Client: What is the starting design, and how does it sit?

Consultant: It is a nanobody against a bacterial DUF433 domain-containing protein.

Target: MSSVAIAQHIEITPGVCGGKPRIAGHRIKVQDIVIWHERMGMSPDEIIYHHPSITLADVYAALTYYHDHREEIRQQIEEGEALAKQLQGDRPSLISKIT

Starting nanobody: EVQLVESGGGLVQPGGSLRLSCAASGRTGSTLSMAWFRQAPGQEREFVAGINFVWDAILYADSVRGRFTNSRDNSKNTLYLQMNSLRAEDTAVYYCAASTTLNLEYFRSTEGYDYWGQGTLVTVSS

Folding the sequences together gives this model.
């Protein structure tokens, strides 16, 4: 016996959005929802106002996925932060030791 | 869903300065990055400068580093490009672009941006 409610809303597809979890049928990733909601303080209603192609159920499923997979999503967001610093030139010193 | 309008372009002498503005309107609340691109006649659009809003990371093309300053005013949804020490090769139509998702892999690429303004012309000549 399987639960299909959350699986219907979230997809992971190799080669799509870097294989990161996303809203099914969309290029909006779980990490994007987390950034909008947790970092920018947007409510689920505000999120669908700005992205009317997704539903409130999609947003709550993404947040549920996040809370069930917190370390995975946090690591993905942290990888983005590291890339942002690398692009800006704020990388750790002694790059040759890291590469 | 996001409209971008550039302003501040014009004619300026070499060594001069201009400040470009990009006003964002519409459903802007989910915007995560904005950038300036430019296109000279016969050339492809090239990245000039951008800001990722999540980490306030500011990036510049090598050709403008030290001469241009990219900034924003959160209260007005406005991105600015202060262009100093202008050169003839800076002559181009300057475009504002915005993305609503994390786009760091494509930050310097036109594919990383969902919304575009119509452009403002900057001409640097004697």
């Amino acid at each position: 016996m399987s639960s299909v409610a959350i699986a219907q809303h979230i997809e992971i597809t190799p080669g799509v959005c870097g294989g990161k979890p996303r809203i099914a049928g969309h290029r909006i990733k779980v990490q994007d929802i987390v950034i909008w909601h947790e970092r920018m303080g947007m409510s689920p209603d505000e999120i669908i106002y700005h992205h009317p192609s997704i539903t409130l159920a999609d947003v709550y499923a993404a947040l549920t996925y996040y809370h069930d997979h917190r370390e995975e999503i946090r690591q993905q967001i942290e990888e983005g932060e590291a890339l942002a610093k690398q692009l800006q030139g704020d990388r750790p010193s002694l790059i040759s030791k890291i590469t | 869903e996001v409209q971008l309008v550039e302003s501040g372009g014009g004619l300026v002498q070499p060594g001069g300065s201009l400040r470009l503005s990009c006003a964002a309107s519409g459903r802007t609340g989910s915007t995560l990055s904005m950038a300036w691109f430019r296109q000279a006649p016969g050339q492809e659009r090239e990245f000039v400068a951008g800001i990722n809003f999540v980490w306030d990371a500011i990036l510049y093309a090598d050709s403008v580093r030290g001469r241009f300053t990219n900034s924003r005013d959160n209260s007005k949804n406005t991105l600015y490009l202060q262009m100093n020490s202008l050169r003839a090769e800076d002559t181009a139509v300057y475009y504002c672009a915005a993305s609503t998702t994390l786009n760091l892999e494509y930050f310097r690429s036109t594919e990383g941006y969902d919304y575009w303004g119509q452009g403002t012309l900057v001409t640097v000549s004697s």

Numbering is sequential along each chain, not an antibody scheme. CDR1 lies against the target's Trp36, His50 and His51, CDR2 follows the target's helix from Ile77 toward Gln88, and CDR3 reaches both that helix and the region around target Asp32. Nothing here has been made or tested; all structures and binding effects are predictions.

Client: The first round is Ser30→Met in CDR1. The serine nestles among target Trp36, Met42, His50 and His51, hydrogen-bonding to His51 and, through its backbone, to Trp36. Is predicted binding lower or higher?

Consultant: Lower. Methionine reaches target Ile47 but loses both hydrogen bonds, and binder Gly29 loses its bond to target His50. The extra bulk probably displaces the loop.

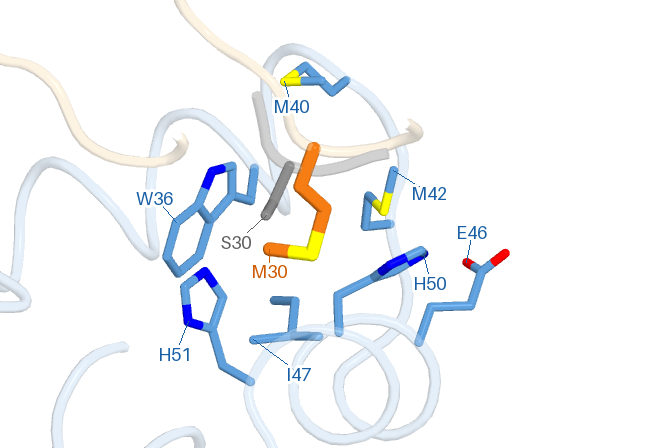
Ser30→Met (old side chain gray, new orange) among target Trp36, Met42, Ile47, His50 and His51 (blue). The close-ups each come from a single predicted structure, whose polar contacts are dashed; the text follows the consensus of the predictions, so the two can differ.

Client: Binder Leu32 rests against target Ile35, Trp36 and Met40. Does Leu32→Ala give stronger predicted binding than the parent sequence?

Consultant: No, it weakens greatly, and the complex can no longer be modelled reliably. Alanine is probably too short to cover this hydrophobic patch.

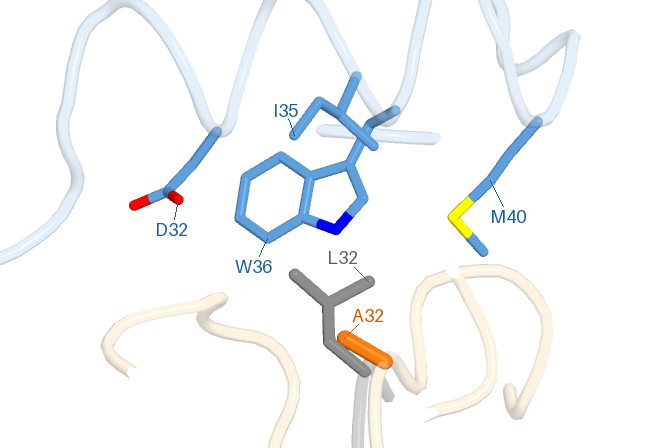
Leu32→Ala beside target Ile35, Trp36 and Met40.

Client: Binder Gly29 makes a backbone hydrogen bond to target His50. Is Gly29→Ala expected to help or hurt?

Consultant: Neither. The bond stays and the methyl group touches His50, apparently fitting without adding much. The parent sequence keeps glycine.

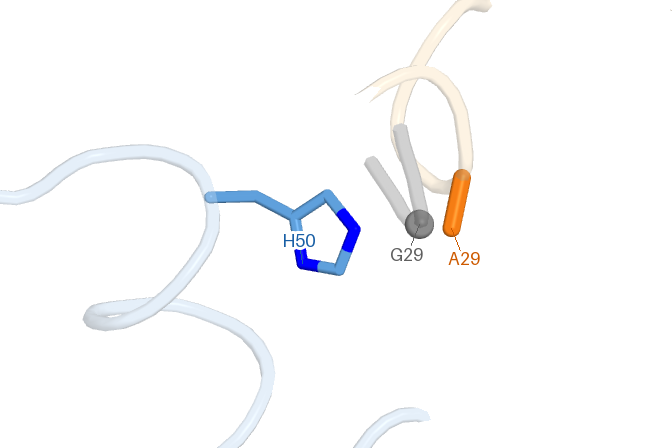
Gly29→Ala next to target His50.

Client: In CDR3, Leu102 touches target Gln31, and its backbone bonds to target Asp32. Where does Leu102→Arg take predicted binding?

Consultant: Far lower, with no dependable placement of the nanobody. A long, positive side chain may fit poorly between target Ile35 and the positive Lys29.

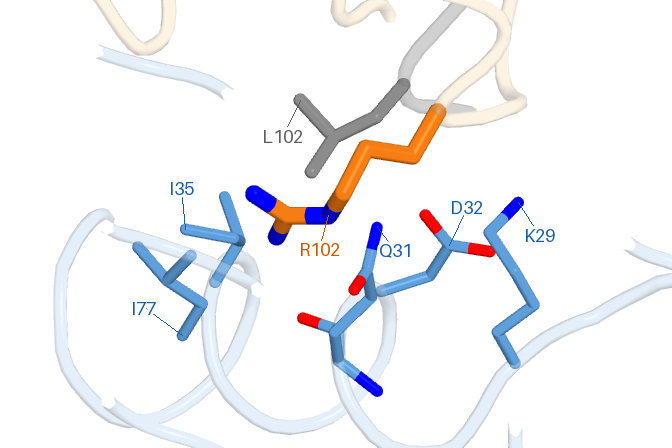
Leu102→Arg, overlaid on the parent sequence's pose, near target Lys29, Gln31, Asp32 and Ile35.

Client: Back to binder Ser30, tucked against target Trp36 and the histidines. Does Ser30→Arg strengthen modelled binding?

Consultant: No, it weakens it sharply, leaving no convincing arrangement. As with methionine, crowding is the likely problem, now with a charge to accommodate too.

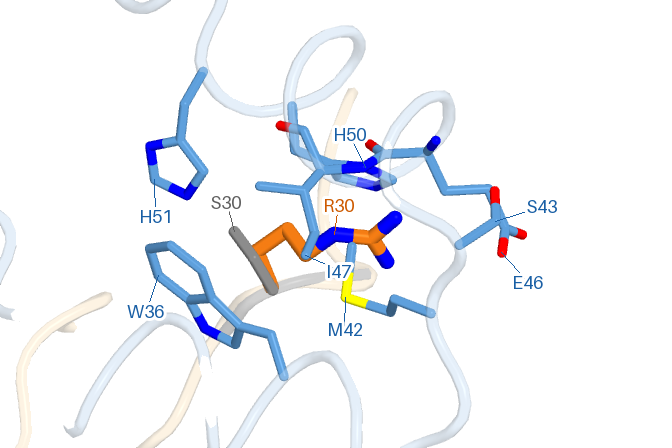
Ser30→Arg, overlaid on the parent sequence's pose, among target Trp36, Met42, His50 and His51.

Client: Does Leu102→Ile, at the position touching target Gln31 and Asp32, help or hurt in the predictions?

Consultant: It helps. Isoleucine keeps those contacts, adds packing with target Ile35 and gains a backbone hydrogen bond to target Lys29. Branching closer to the backbone seems to seat the loop better. This becomes the parent sequence.

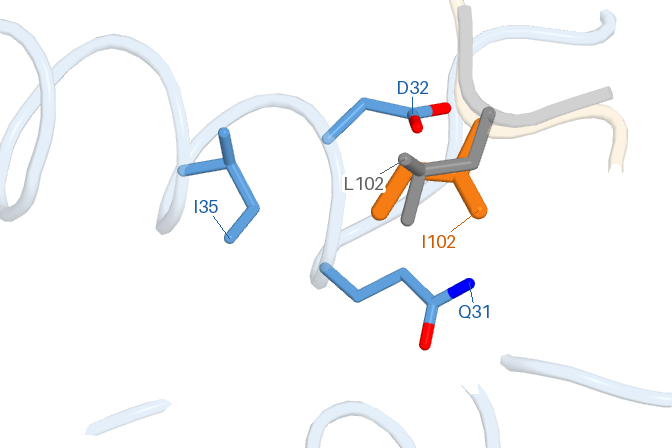
Leu102→Ile against target Gln31, Asp32 and Ile35.

Client: Leu104, also in CDR3, lies on the target's helix at Gly80, Leu83 and Ala84. Is computed binding lower or higher after Leu104→Tyr?

Consultant: Lower. Tyrosine still meets Gly80 and Leu83 but loses Ala84. Its large, flat ring probably matches this surface less closely.

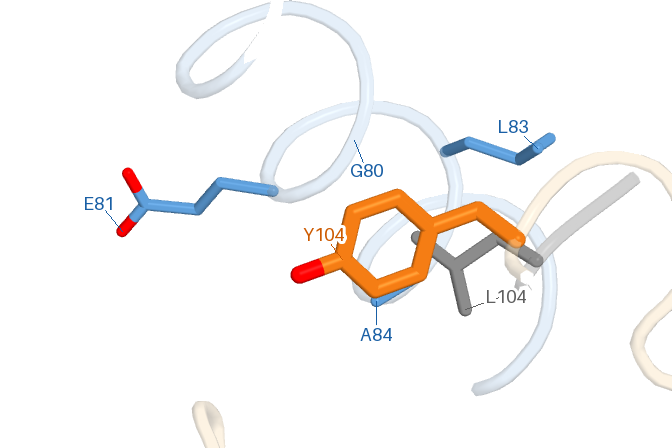
Leu104→Tyr over target Gly80, Leu83 and Ala84.

Client: Against those same helix residues, is Leu104→Ile predicted to bind more strongly than the parent sequence?

Consultant: Yes. Isoleucine keeps the leucine's contacts and adds target Leu87, so its shape appears to suit this nonpolar face. It joins Ile102 in the parent sequence.

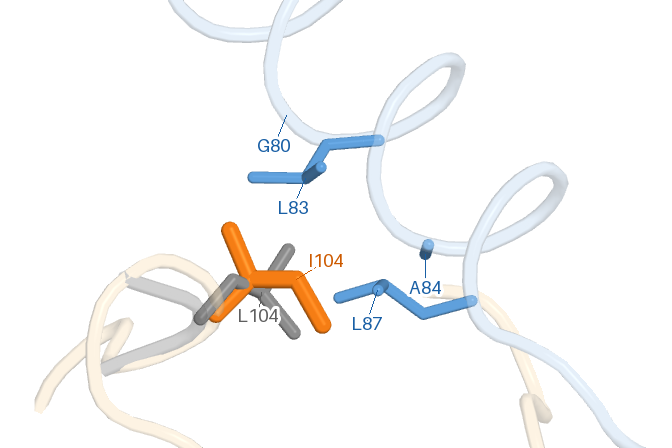
Leu104→Ile against target Gly80, Leu83, Ala84 and Leu87.

Client: Binder Thr101 now touches target Ile28 and Asp32. Should we expect Thr101→Leu to help or hurt?

Consultant: Neither. Leucine also reaches the target's Arg27 and Trp36, but extra contact at this partly charged site apparently buys little. Threonine stays.

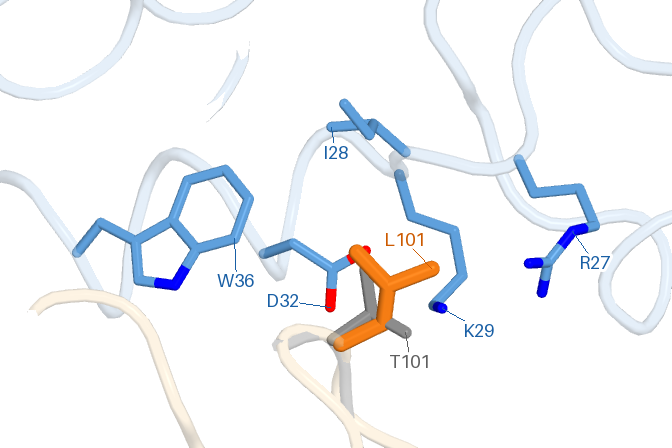
Thr101→Leu near target Arg27, Ile28, Asp32 and Trp36.

Client: Trp55 in CDR2 spans target Ile77, Gly80, Glu81 and Ala84. Does Trp55→Ile lower or raise predicted binding?

Consultant: It lowers it drastically, and the binding position becomes uncertain. The small Gly80 and Ala84 probably leave room for a broad ring here, which isoleucine cannot fill.

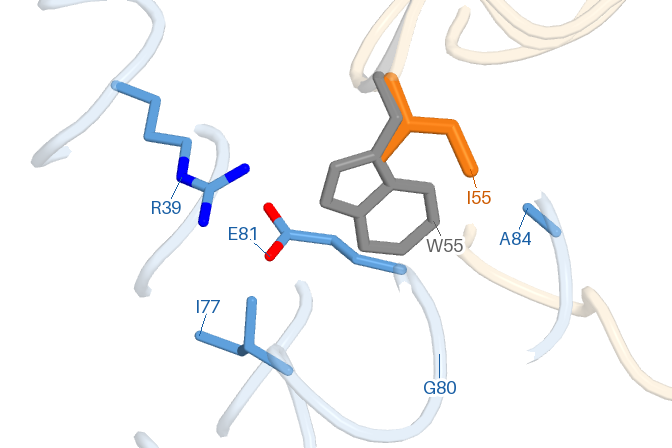
Trp55→Ile beside target Ile77, Gly80, Glu81 and Ala84.

Client: Thr100 in CDR3 touches target His51 and bonds to target Trp36 through its backbone. Does Thr100→Ile bring stronger modelled binding?

Consultant: No, it weakens. The His51 contact survives, but the Trp36 bond goes, perhaps because the larger side chain shifts the backbone. New contacts, from binder Ser30 to target His51 and binder Arg65 to target Arg91, seem not to compensate.

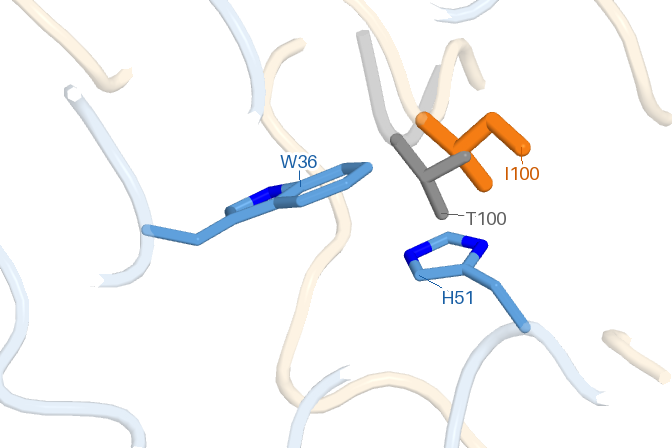
Thr100→Ile beside target Trp36 and His51.

Client: Binder Ser30 still bonds to target Trp36 and His51 and touches Met42 and His50. Is Ser30→Asp predicted to help or hurt?

Consultant: It hurts badly. Aspartate keeps all those contacts, and only binder Thr101's touch on target Ile28 disappears, which hardly explains the drop. Partly burying a negative charge may be the cost.

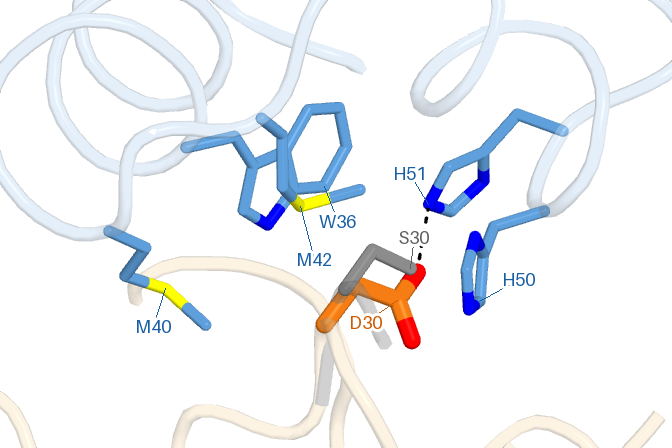
Ser30→Asp among target Trp36, Met42, His50 and His51.

Client: In that same pocket, is expected binding lower or higher with Ser30→Gln?

Consultant: Much lower. Yet glutamine keeps the hydrogen bonds, adds one to target Ile47's backbone and packs against His51, while binder Arg65 meets target Arg91. The contacts do not account for this, but every replacement tried here is larger than serine, suggesting limited room.

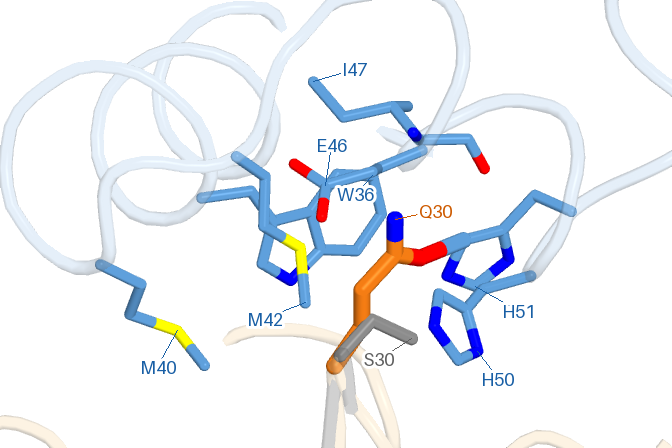
Ser30→Gln among target Trp36, Met42, Ile47, His50 and His51.

Client: Returning to binder Thr101, against target Ile28 and Asp32, does Thr101→Ile strengthen predicted binding?

Consultant: No, it roughly matches the parent sequence, so threonine remains. Like leucine, isoleucine adds the target's Arg27 and Trp36; the site seems to tolerate hydrophobic bulk without rewarding it.

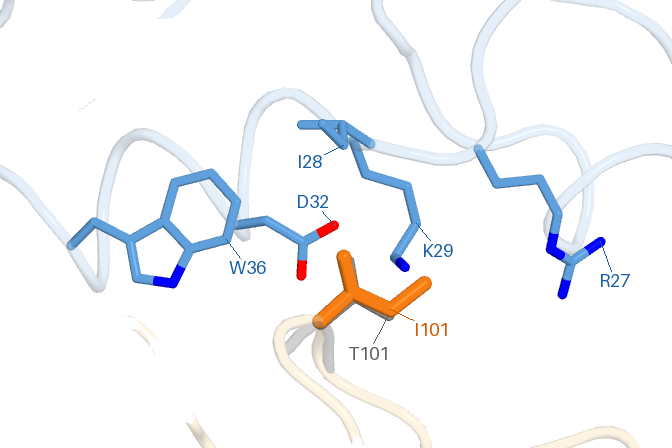
Thr101→Ile near target Arg27, Ile28, Asp32 and Trp36.

Client: Glu105 in CDR3 forms a salt bridge with target Lys20 and touches target Leu83. Does Glu105→Phe help or hurt, as modelled?

Consultant: It hurts greatly. The salt bridge vanishes, the ring only grazes Leu83, and binder Ile104 loses target Leu87, although binder Ser30 gains packing with target His51. The charge pair probably helps hold CDR3 in place.

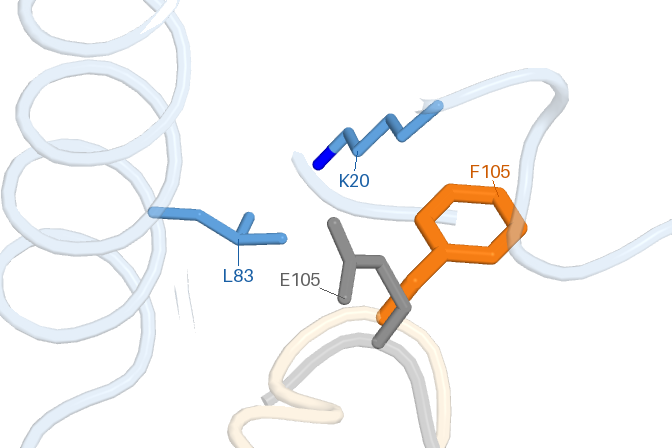
Glu105→Phe near target Lys20 and Leu83.

Client: Ile58 in CDR2 makes a backbone hydrogen bond to target Gln88. Is predicted binding lower or higher after Ile58→Glu?

Consultant: Essentially the same. The bond persists and glutamate touches target Ser93. Since the bond comes from the backbone, the side chain probably matters little. Isoleucine stays.

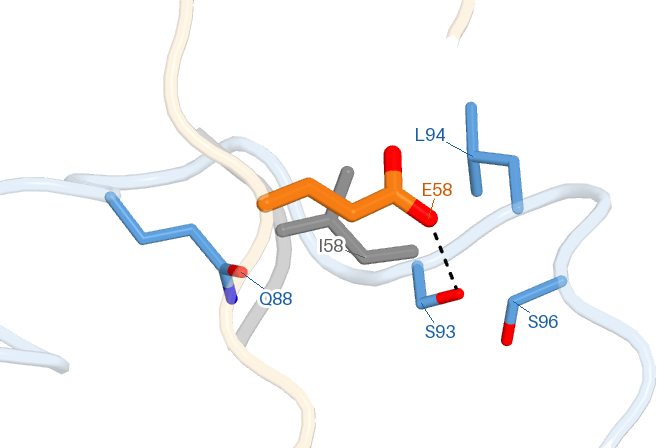
Ile58→Glu near target Gln88 and Ser93.

Client: Which design comes out best overall?

Consultant: The one carrying the mutations Leu102→Ile and Leu104→Ile. It is predicted to bind far better than the start, with a confidently modelled interface.

Final nanobody: EVQLVESGGGLVQPGGSLRLSCAASGRTGSTLSMAWFRQAPGQEREFVAGINFVWDAILYADSVRGRFTNSRDNSKNTLYLQMNSLRAEDTAVYYCAASTTINIEYFRSTEGYDYWGQGTLVTVSS

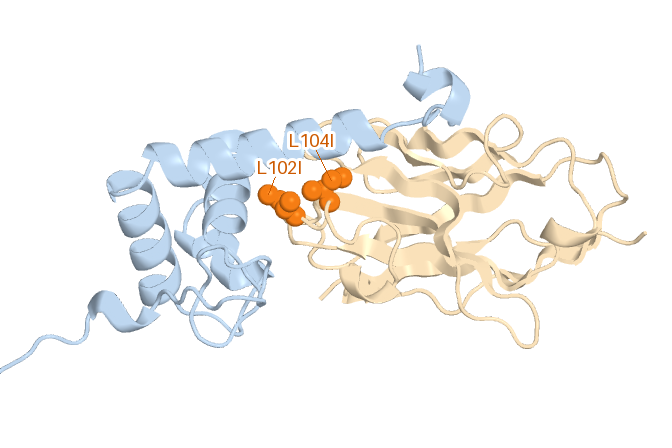
The final complex, target pale blue and nanobody pale orange, with Leu102→Ile and Leu104→Ile as orange spheres.

Client: So what does this target want from a binder?

Consultant: The predictions favor well-fitted hydrophobic side chains: Leu32 on the target's Ile35, Trp36 and Met40; Trp55 across its helix near Gly80; Ile102 against its Gln31 and Ile35; and Ile104 along its Leu83, Ala84 and Leu87. They also favor a small, neutral Ser30 beside the target's histidines, Thr100 with its backbone bond to target Trp36, and an acidic Glu105 facing target Lys20.

Binder positions 29, 58 and 101 tolerate the changes tried, without gain. The predictions argue against shrinking 32 or 55, enlarging 30 or 100, putting arginine at 102 or tyrosine at 104, and giving up the salt bridge at 105. Extra contacts alone do not ensure stronger predicted binding.